The target is a bacterial rubredoxin-like domain-containing protein: MKGFTCKVCSFISINGSAPDKCPVCGAPKTSFEEKADAIKTAKDPKNLSELEKKHIPVIKVVRTCGLIPEGCLDAHVRVGEIQHPMQKEHYILHVDFYVDNEFISRIILTPDRLNPAGALHLKAKSGRLTAVELCNLHGAWIAEVNL

The starting design is a 71-residue minibinder: GLKEKLELIDYIRKYAKKLKGYEYYILNIEDNGKEILANVNLYNPEKNDVKTILFRYDYKKKEFSLEILKN

Modelled complex:
Amino acid sequence: MKGFTCKVCSFISINGSAPDKCPVCGAPKTSFEEKADAIKTAKDPKNLSELEKKHIPVIKVVRTCGLIPEGCLDAHVRVGEIQHPMQKEHYILHVDFYVDNEFISRIILTPDRLNPAGALHLKAKSGRLTAVELCNLHGAWIAEVNL
Amino acid sequence: GLKEKLELIDYIRKYAKKLKGYEYYILNIEDNGKEILANVNLYNPEKNDVKTILFRYDYKKKEFSLEILKN
Repeated sequence: MKGFTCKVCSFISINGSAPDKCPVCGAPKTSFEEKADAIKTAKDPKNLSELEKKHIPVIKVVRTCGLIPEGCLDAHVRVGEIQHPMQKEHYILHVDFYVDNEFISRIILTPDRLNPAGALHLKAKSGRLTAVELCNLHGAWIAEVNL
Repeated sequence: GLKEKLELIDYIRKYAKKLKGYEYYILNIEDNGKEILANVNLYNPEKNDVKTILFRYDYKKKEFSLEILKN
């Protein structure tokens, strides 16, 4: 899947262009590289390999929230359908979140303290939520859900 | 700063191109004003081989270097 990758922090723009500044690290547009294979995708969506099951994020949206009293959607992500390792030599570096293909947040993961999972409390709105995770060995993988 | 980070990234990319079949992944880049350090994994999926390399730029010497940490 094509994307524009920030050379400094590995942020991937998925809206068809490199931004004027990286929304994660602030690097200028000249720090981006267009890559046809920026994000890996399933070879057959109906028959996922074990590798694909470990890397394609699983997103669950919970439409009630015990923490934010009104107008909150909780987005939970785990990498992946089969839980990915979180080990020094093999782990998920981060999960980037997008609404309608525009970056909203990065959850940075550390292999010694964290499971390959995260959650966001979204302001309740319609749209498409996208998660892109980066593995230190197997590259970037993507999932989407409708809000 | 950013200019020197991009030069270090270019140094990493040139090194990785010499290793046929390897893709590189920058795990982190840290700039403390004396040096820039980048921890990098290079992975060959066909060989199932991984190398972990620390790349360095020294501001005072204006020199690039690397140290193989694993493999």

The site is built mostly from loops. On the target, K7, V8, the stretch from C25 to P28, S31 and E33 offer small nonpolar surfaces, backbone groups and two opposite charges. K88, E89, Y91 and the stretch from L134 to H138 add a mixture of charged, polar and hydrophobic side chains. All structures and binding outcomes described here are computed, and none is measured.

The first round tries L6R in the binder's first helix, and the predicted interaction loses strength against the starting design. Neither design settles into a reliable pose, so contacts cannot explain the difference. The starting design remains the current lead.

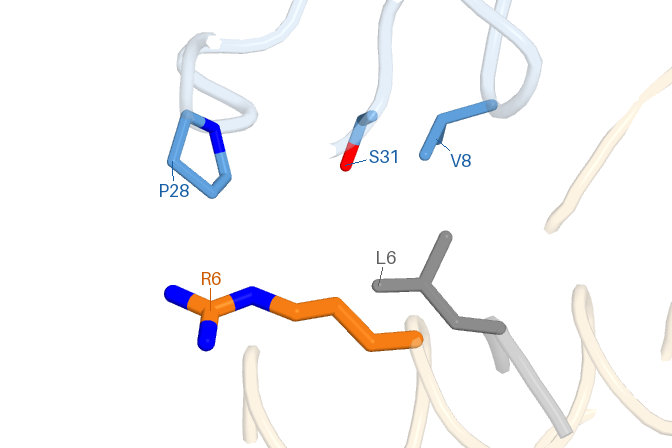
L6R is shown with target V8, P28 and S31, with the old side chain in gray, the new one in orange and target residues in blue. The close-ups each come from a single predicted structure, whose polar contacts are dashed; only those that persist from model to model count as bonds in the text.

Should Y25T and L27E be adopted together in the first strand, the target is expected to be held more tightly. A defined pose now appears. Binder T25 rests against target N136 and hydrogen-bonds to its backbone, while binder E27 lies against target Y91 and N136 and hydrogen-bonds to the latter. Polar side chains plausibly suit these partners, though neither replacement can be credited alone. Both are carried forward.

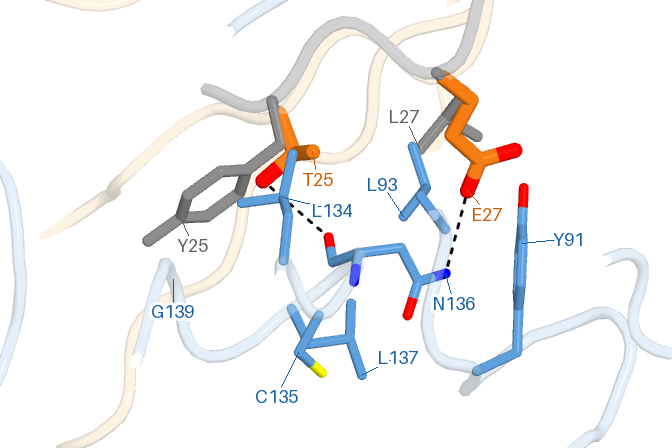
Y25T and L27E are shown with target Y91, L93 and L134 to L137.

I9V, in the first helix, seems to matter little for predicted binding. Isoleucine touches target K7 and V8, whereas valine, one carbon smaller, reaches only K7. The lost contact appears to cost little here, and the current lead keeps I9.

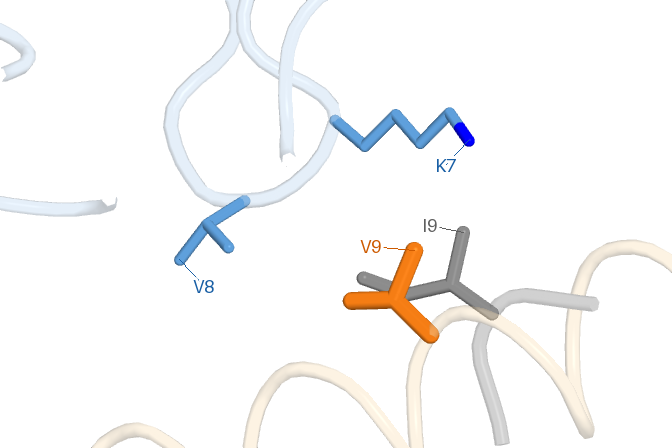
I9V is shown with target K7 and V8.

Swapped into the current lead, L2E severely impairs modelled binding. Leucine, near the start of the helix, sits against target P28, and with glutamate no dependable pose remains. A carboxylate is probably a poor partner for the nonpolar proline ring. L2 stays.

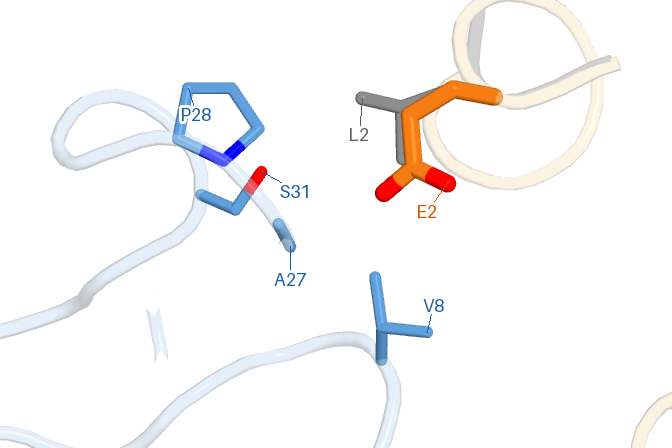
L2E is overlaid on the earlier pose, with target V8, A27, P28 and S31.

In the L6K variant, predicted recognition of the target is far poorer than in the current lead. Binder L6 lies against target K7, but the lysine variant cannot be placed with confidence. Arginine also does poorly here, which suggests that a positive charge is unwelcome beside the target's lysine. L6 is retained.

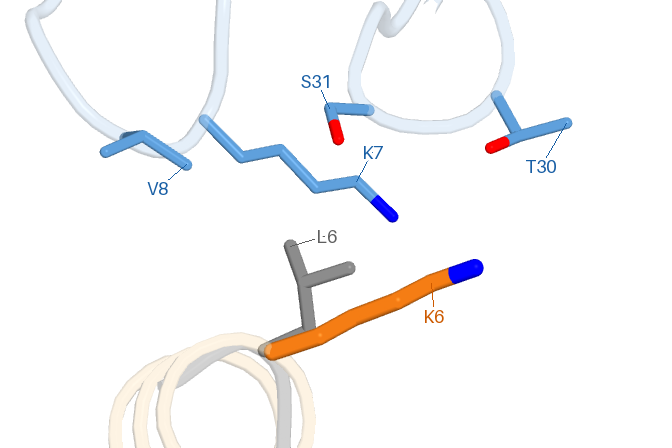
L6K is overlaid on the earlier pose, with target K7, V8, T30 and S31.

With V50F in the third strand, the computed interaction suffers greatly. Valine makes a hydrophobic contact with target L137, and the phenylalanine variant has no reliable pose. The ring may be too bulky for the space, and V50 stays.

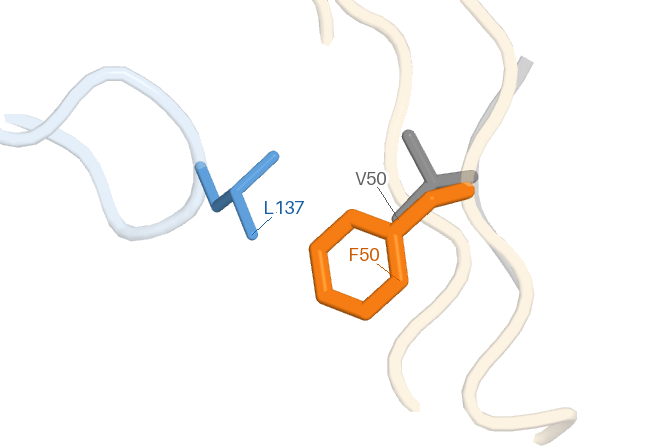
V50F is overlaid on the earlier pose, with target L137.

The interaction made by the R13K variant loses much of its predicted strength. From the helix, binder R13 forms a salt bridge with target E33 while sitting near the like charge of target K7. Lysine preserves the charge, yet the pose becomes uncertain, so charge alone does not explain the result. R13 is kept.

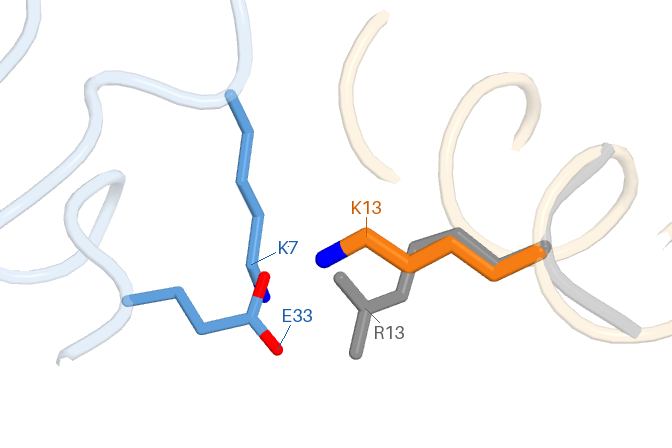
R13K is overlaid on the earlier pose, with target K7 and E33.

Should L2Y be adopted, the predicted hold on the target tightens. Where leucine meets only target P28, tyrosine spreads over G26, A27 and P28 and hydrogen-bonds to the backbone of C25. A broad ring with a polar tip seems well matched to a loop whose small residues leave backbone accessible. Although a salt bridge between binder E23 and target K40 disappears, the variant becomes the current lead.

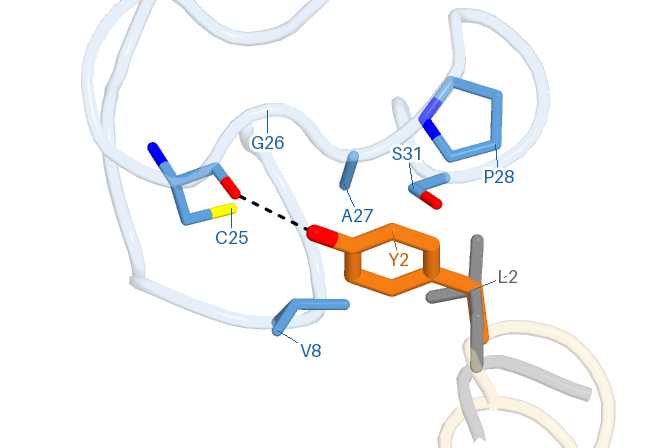
L2Y is shown with target V8, C25 to P28 and S31.

I9L and E23R, made together, seem to hurt predicted binding badly. Beforehand, binder I9 touches target K7 and V8, and binder E23 has no consistent partner. Afterwards there is no trustworthy pose. Either the altered branching or the reversed charge could be responsible, and neither is kept.

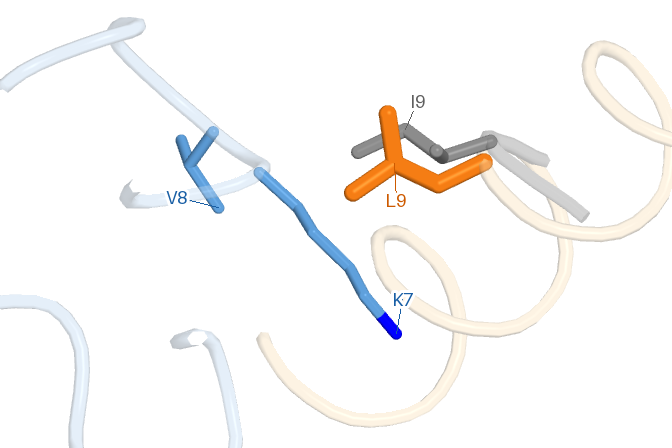
I9L is overlaid on the earlier pose, with target K7 and V8.

Introduced into the third strand of the current lead, T52Q boosts modelled binding. Threonine makes no lasting contact, while the longer glutamine just grazes target K88. Added reach may help, though so light a contact is a thin explanation. Q52 is carried forward.

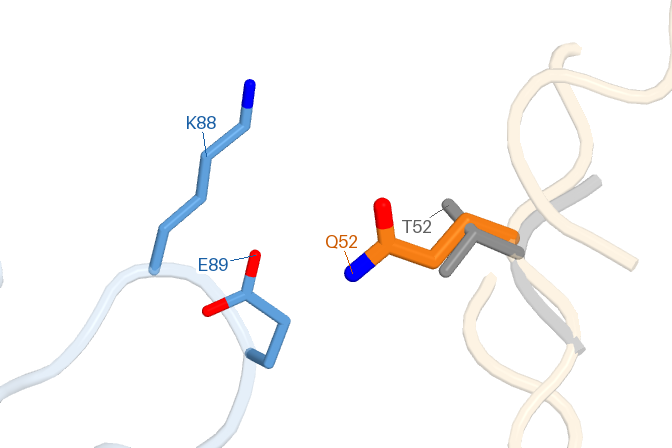
T52Q is shown with target K88 and E89.

In the variant combining I9M and T25Y, predicted recognition is far poorer. The current lead sets binder I9 against target K7 and V8, and bonds binder T25 to the backbone of target N136, whereas the variant has no defined pose. The starting design also has Y25 and lacks one, which casts suspicion on tyrosine, but methionine may contribute. Both replacements are dropped.

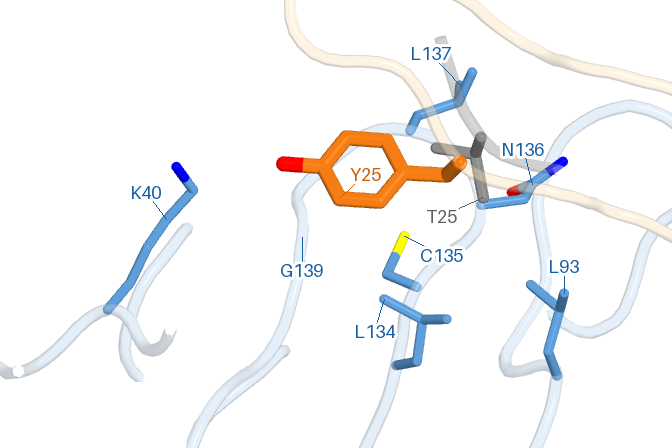
T25Y is shown with target K40, L93 and L134 to L137.

When I9V is tried again, now alongside binder Y2 and Q52, the computed interaction benefits. Valine again keeps target K7 and gives up V8, but this time binder I29 comes into contact with target V8. The smaller side chain may let the first strand settle closer in this setting. V9 joins the current lead.

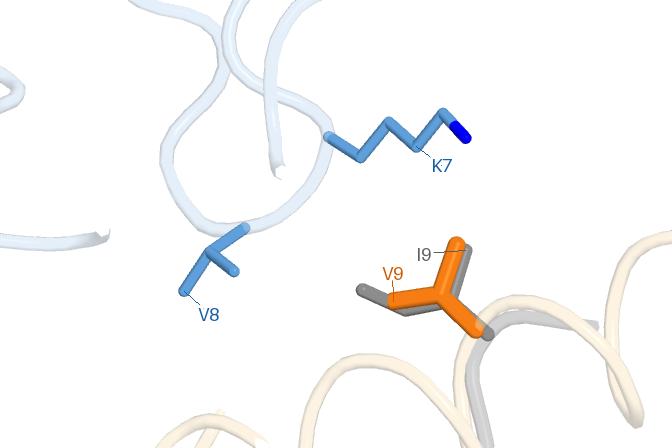
I9V is shown with target K7 and V8.

The interaction made by the K70L variant is predicted to lose strength. Binder K70, in a loop, brushes target E89, while leucine finds no steady partner. Even a loose attraction between opposite charges may be useful, and K70 stays.

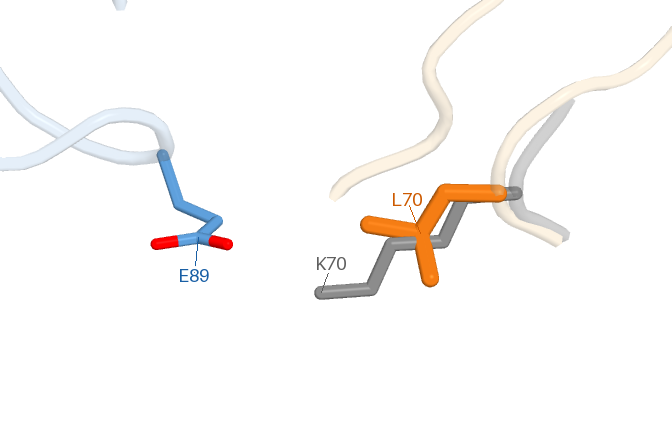
K70L is shown with target E89.

Should N41S be adopted in the second strand, the target is expected to be held more tightly. Asparagine only skims target E89, N136 and L137, whereas serine sits against N136 and hydrogen-bonds to it. Its neighbours adjust: binder E27 gives up its contacts with target N136, binder T25 gains target L134, and binder Q52 now bonds to the backbone of target K88 and leans on E89. The shorter side chain probably lets the sheet fit more closely. S41 is carried forward.

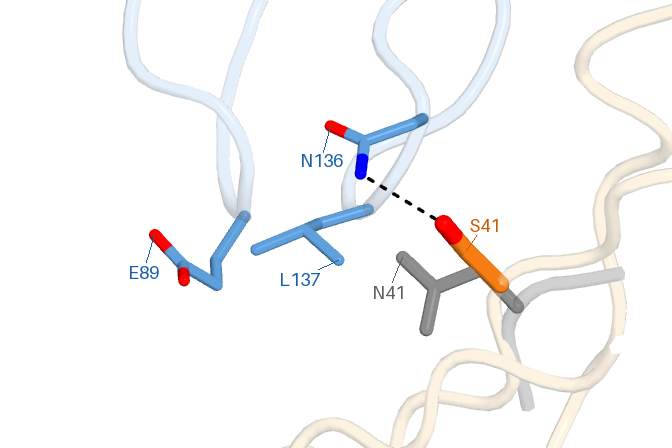
N41S is shown with target E89, N136 and L137.

Q52D seems to do great harm to predicted binding. Glutamine engages the backbone of target K88 and lies against E89, but the aspartate variant has no reliable pose. Aspartate is shorter, lacks a side-chain hydrogen-bond donor and would bring negative charge toward target E89, any of which could matter. Q52 stays.

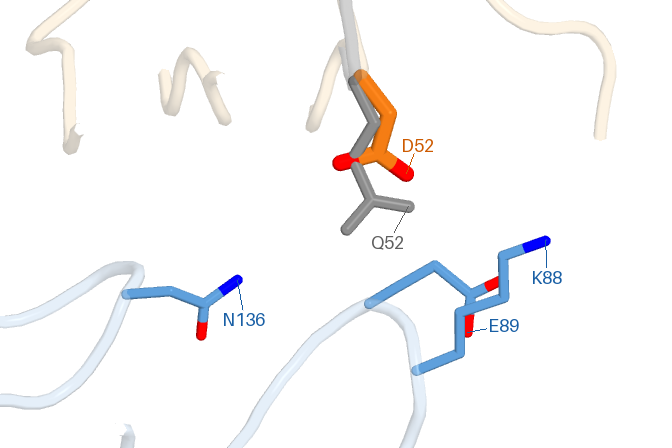
Q52D is overlaid on the earlier pose, with target K88, E89 and N136.

Swapped into the current lead, R13E leaves modelled binding about the same. Arginine's salt bridge to target E33 and its contact with target K7 are lost, and glutamate sits near the like charge of E33. Relief of the repulsion from K7 may compensate. The bridge thus looks dispensable here, which leaves the earlier lysine result unexplained. The current lead keeps R13.

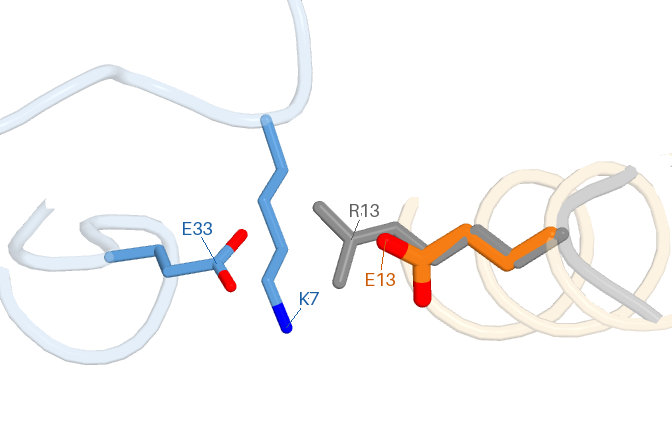
R13E is shown with target K7 and E33.

In the Y2D variant, predicted recognition is poorer than in the current lead. Aspartate still touches target P28, but loses G26, A27 and the hydrogen bond to the backbone of C25. It appears too short to cover the loop, and Y2 is retained.

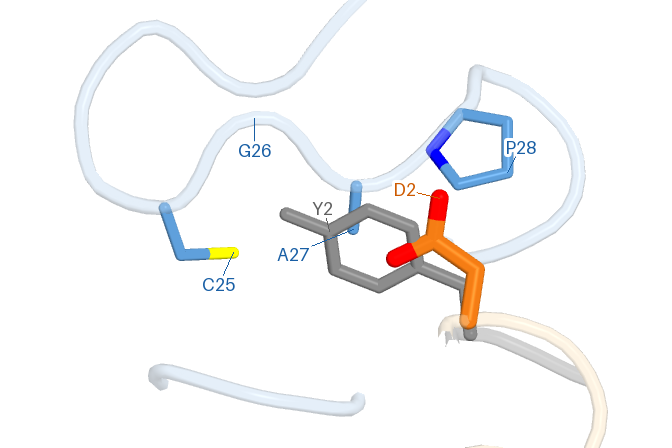
Y2D is shown with target C25, G26, A27 and P28.

With Y2L and R13K together, the computed interaction suffers. Leucine keeps only target P28 of tyrosine's partners, and lysine preserves the salt bridge to target E33 but leaves K7. Binder L6 also loses target S31, and binder V9 loses target K7. The result agrees with the earlier preference for tyrosine, although the two effects cannot be separated. Neither replacement is kept.

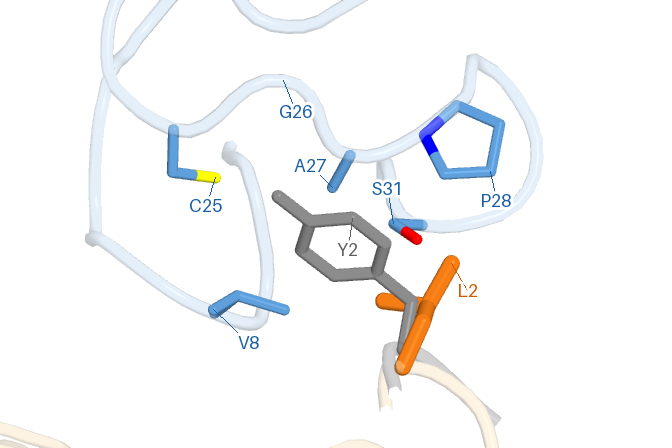
Y2L is shown with target V8, C25 to P28 and S31.

The best design overall carries L2Y, I9V, Y25T, L27E, N41S and T52Q. It has a confidently modelled interface and is predicted to bind far better than the start. Its sequence is: GYKEKLELVDYIRKYAKKLKGYEYTIENIEDNGKEILANVSLYNPEKNDVKQILFRYDYKKKEFSLEILKN

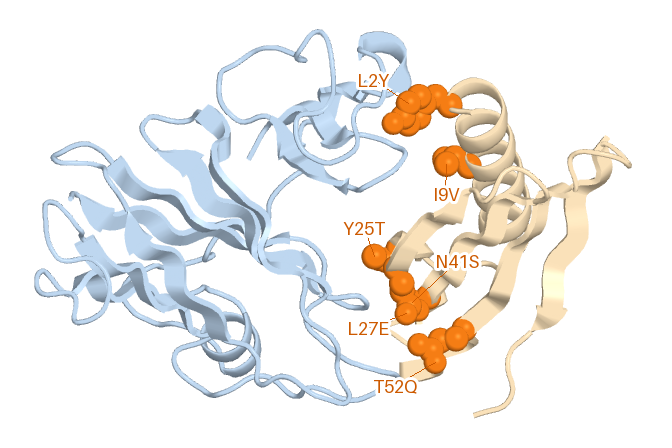
The whole final complex shows the target in pale blue and the binder in pale orange, with side chains that differ from the start as orange spheres.

The predictions favor a binder that engages this target with both helix and sheet. On the helix, they favor tyrosine at position 2 to cover the target loop from C25 to P28, with leucine at 6 and a compact valine at 9 against target K7. Binder K5 and I29 cover target V8. Arginine at 13 pairs with target E33, though the position shows no simple charge preference.

On the sheet, the predictions favor hydrogen-bonding side chains: threonine at 25 and serine at 41 for target N136, glutamate at 27 for target Y91, and glutamine at 52 for the backbone of target K88. The gain at 25 and 27 is established only for the pair. Binder Y43 and V50 meet target L137, and lysine is preferred to leucine at binder position 70, near target E89. The predictions disfavor acidic residues at binder positions 2 and 52, positive charge at 6, a bulky ring at 50 and, less certainly, tyrosine at 25 and lysine at 13.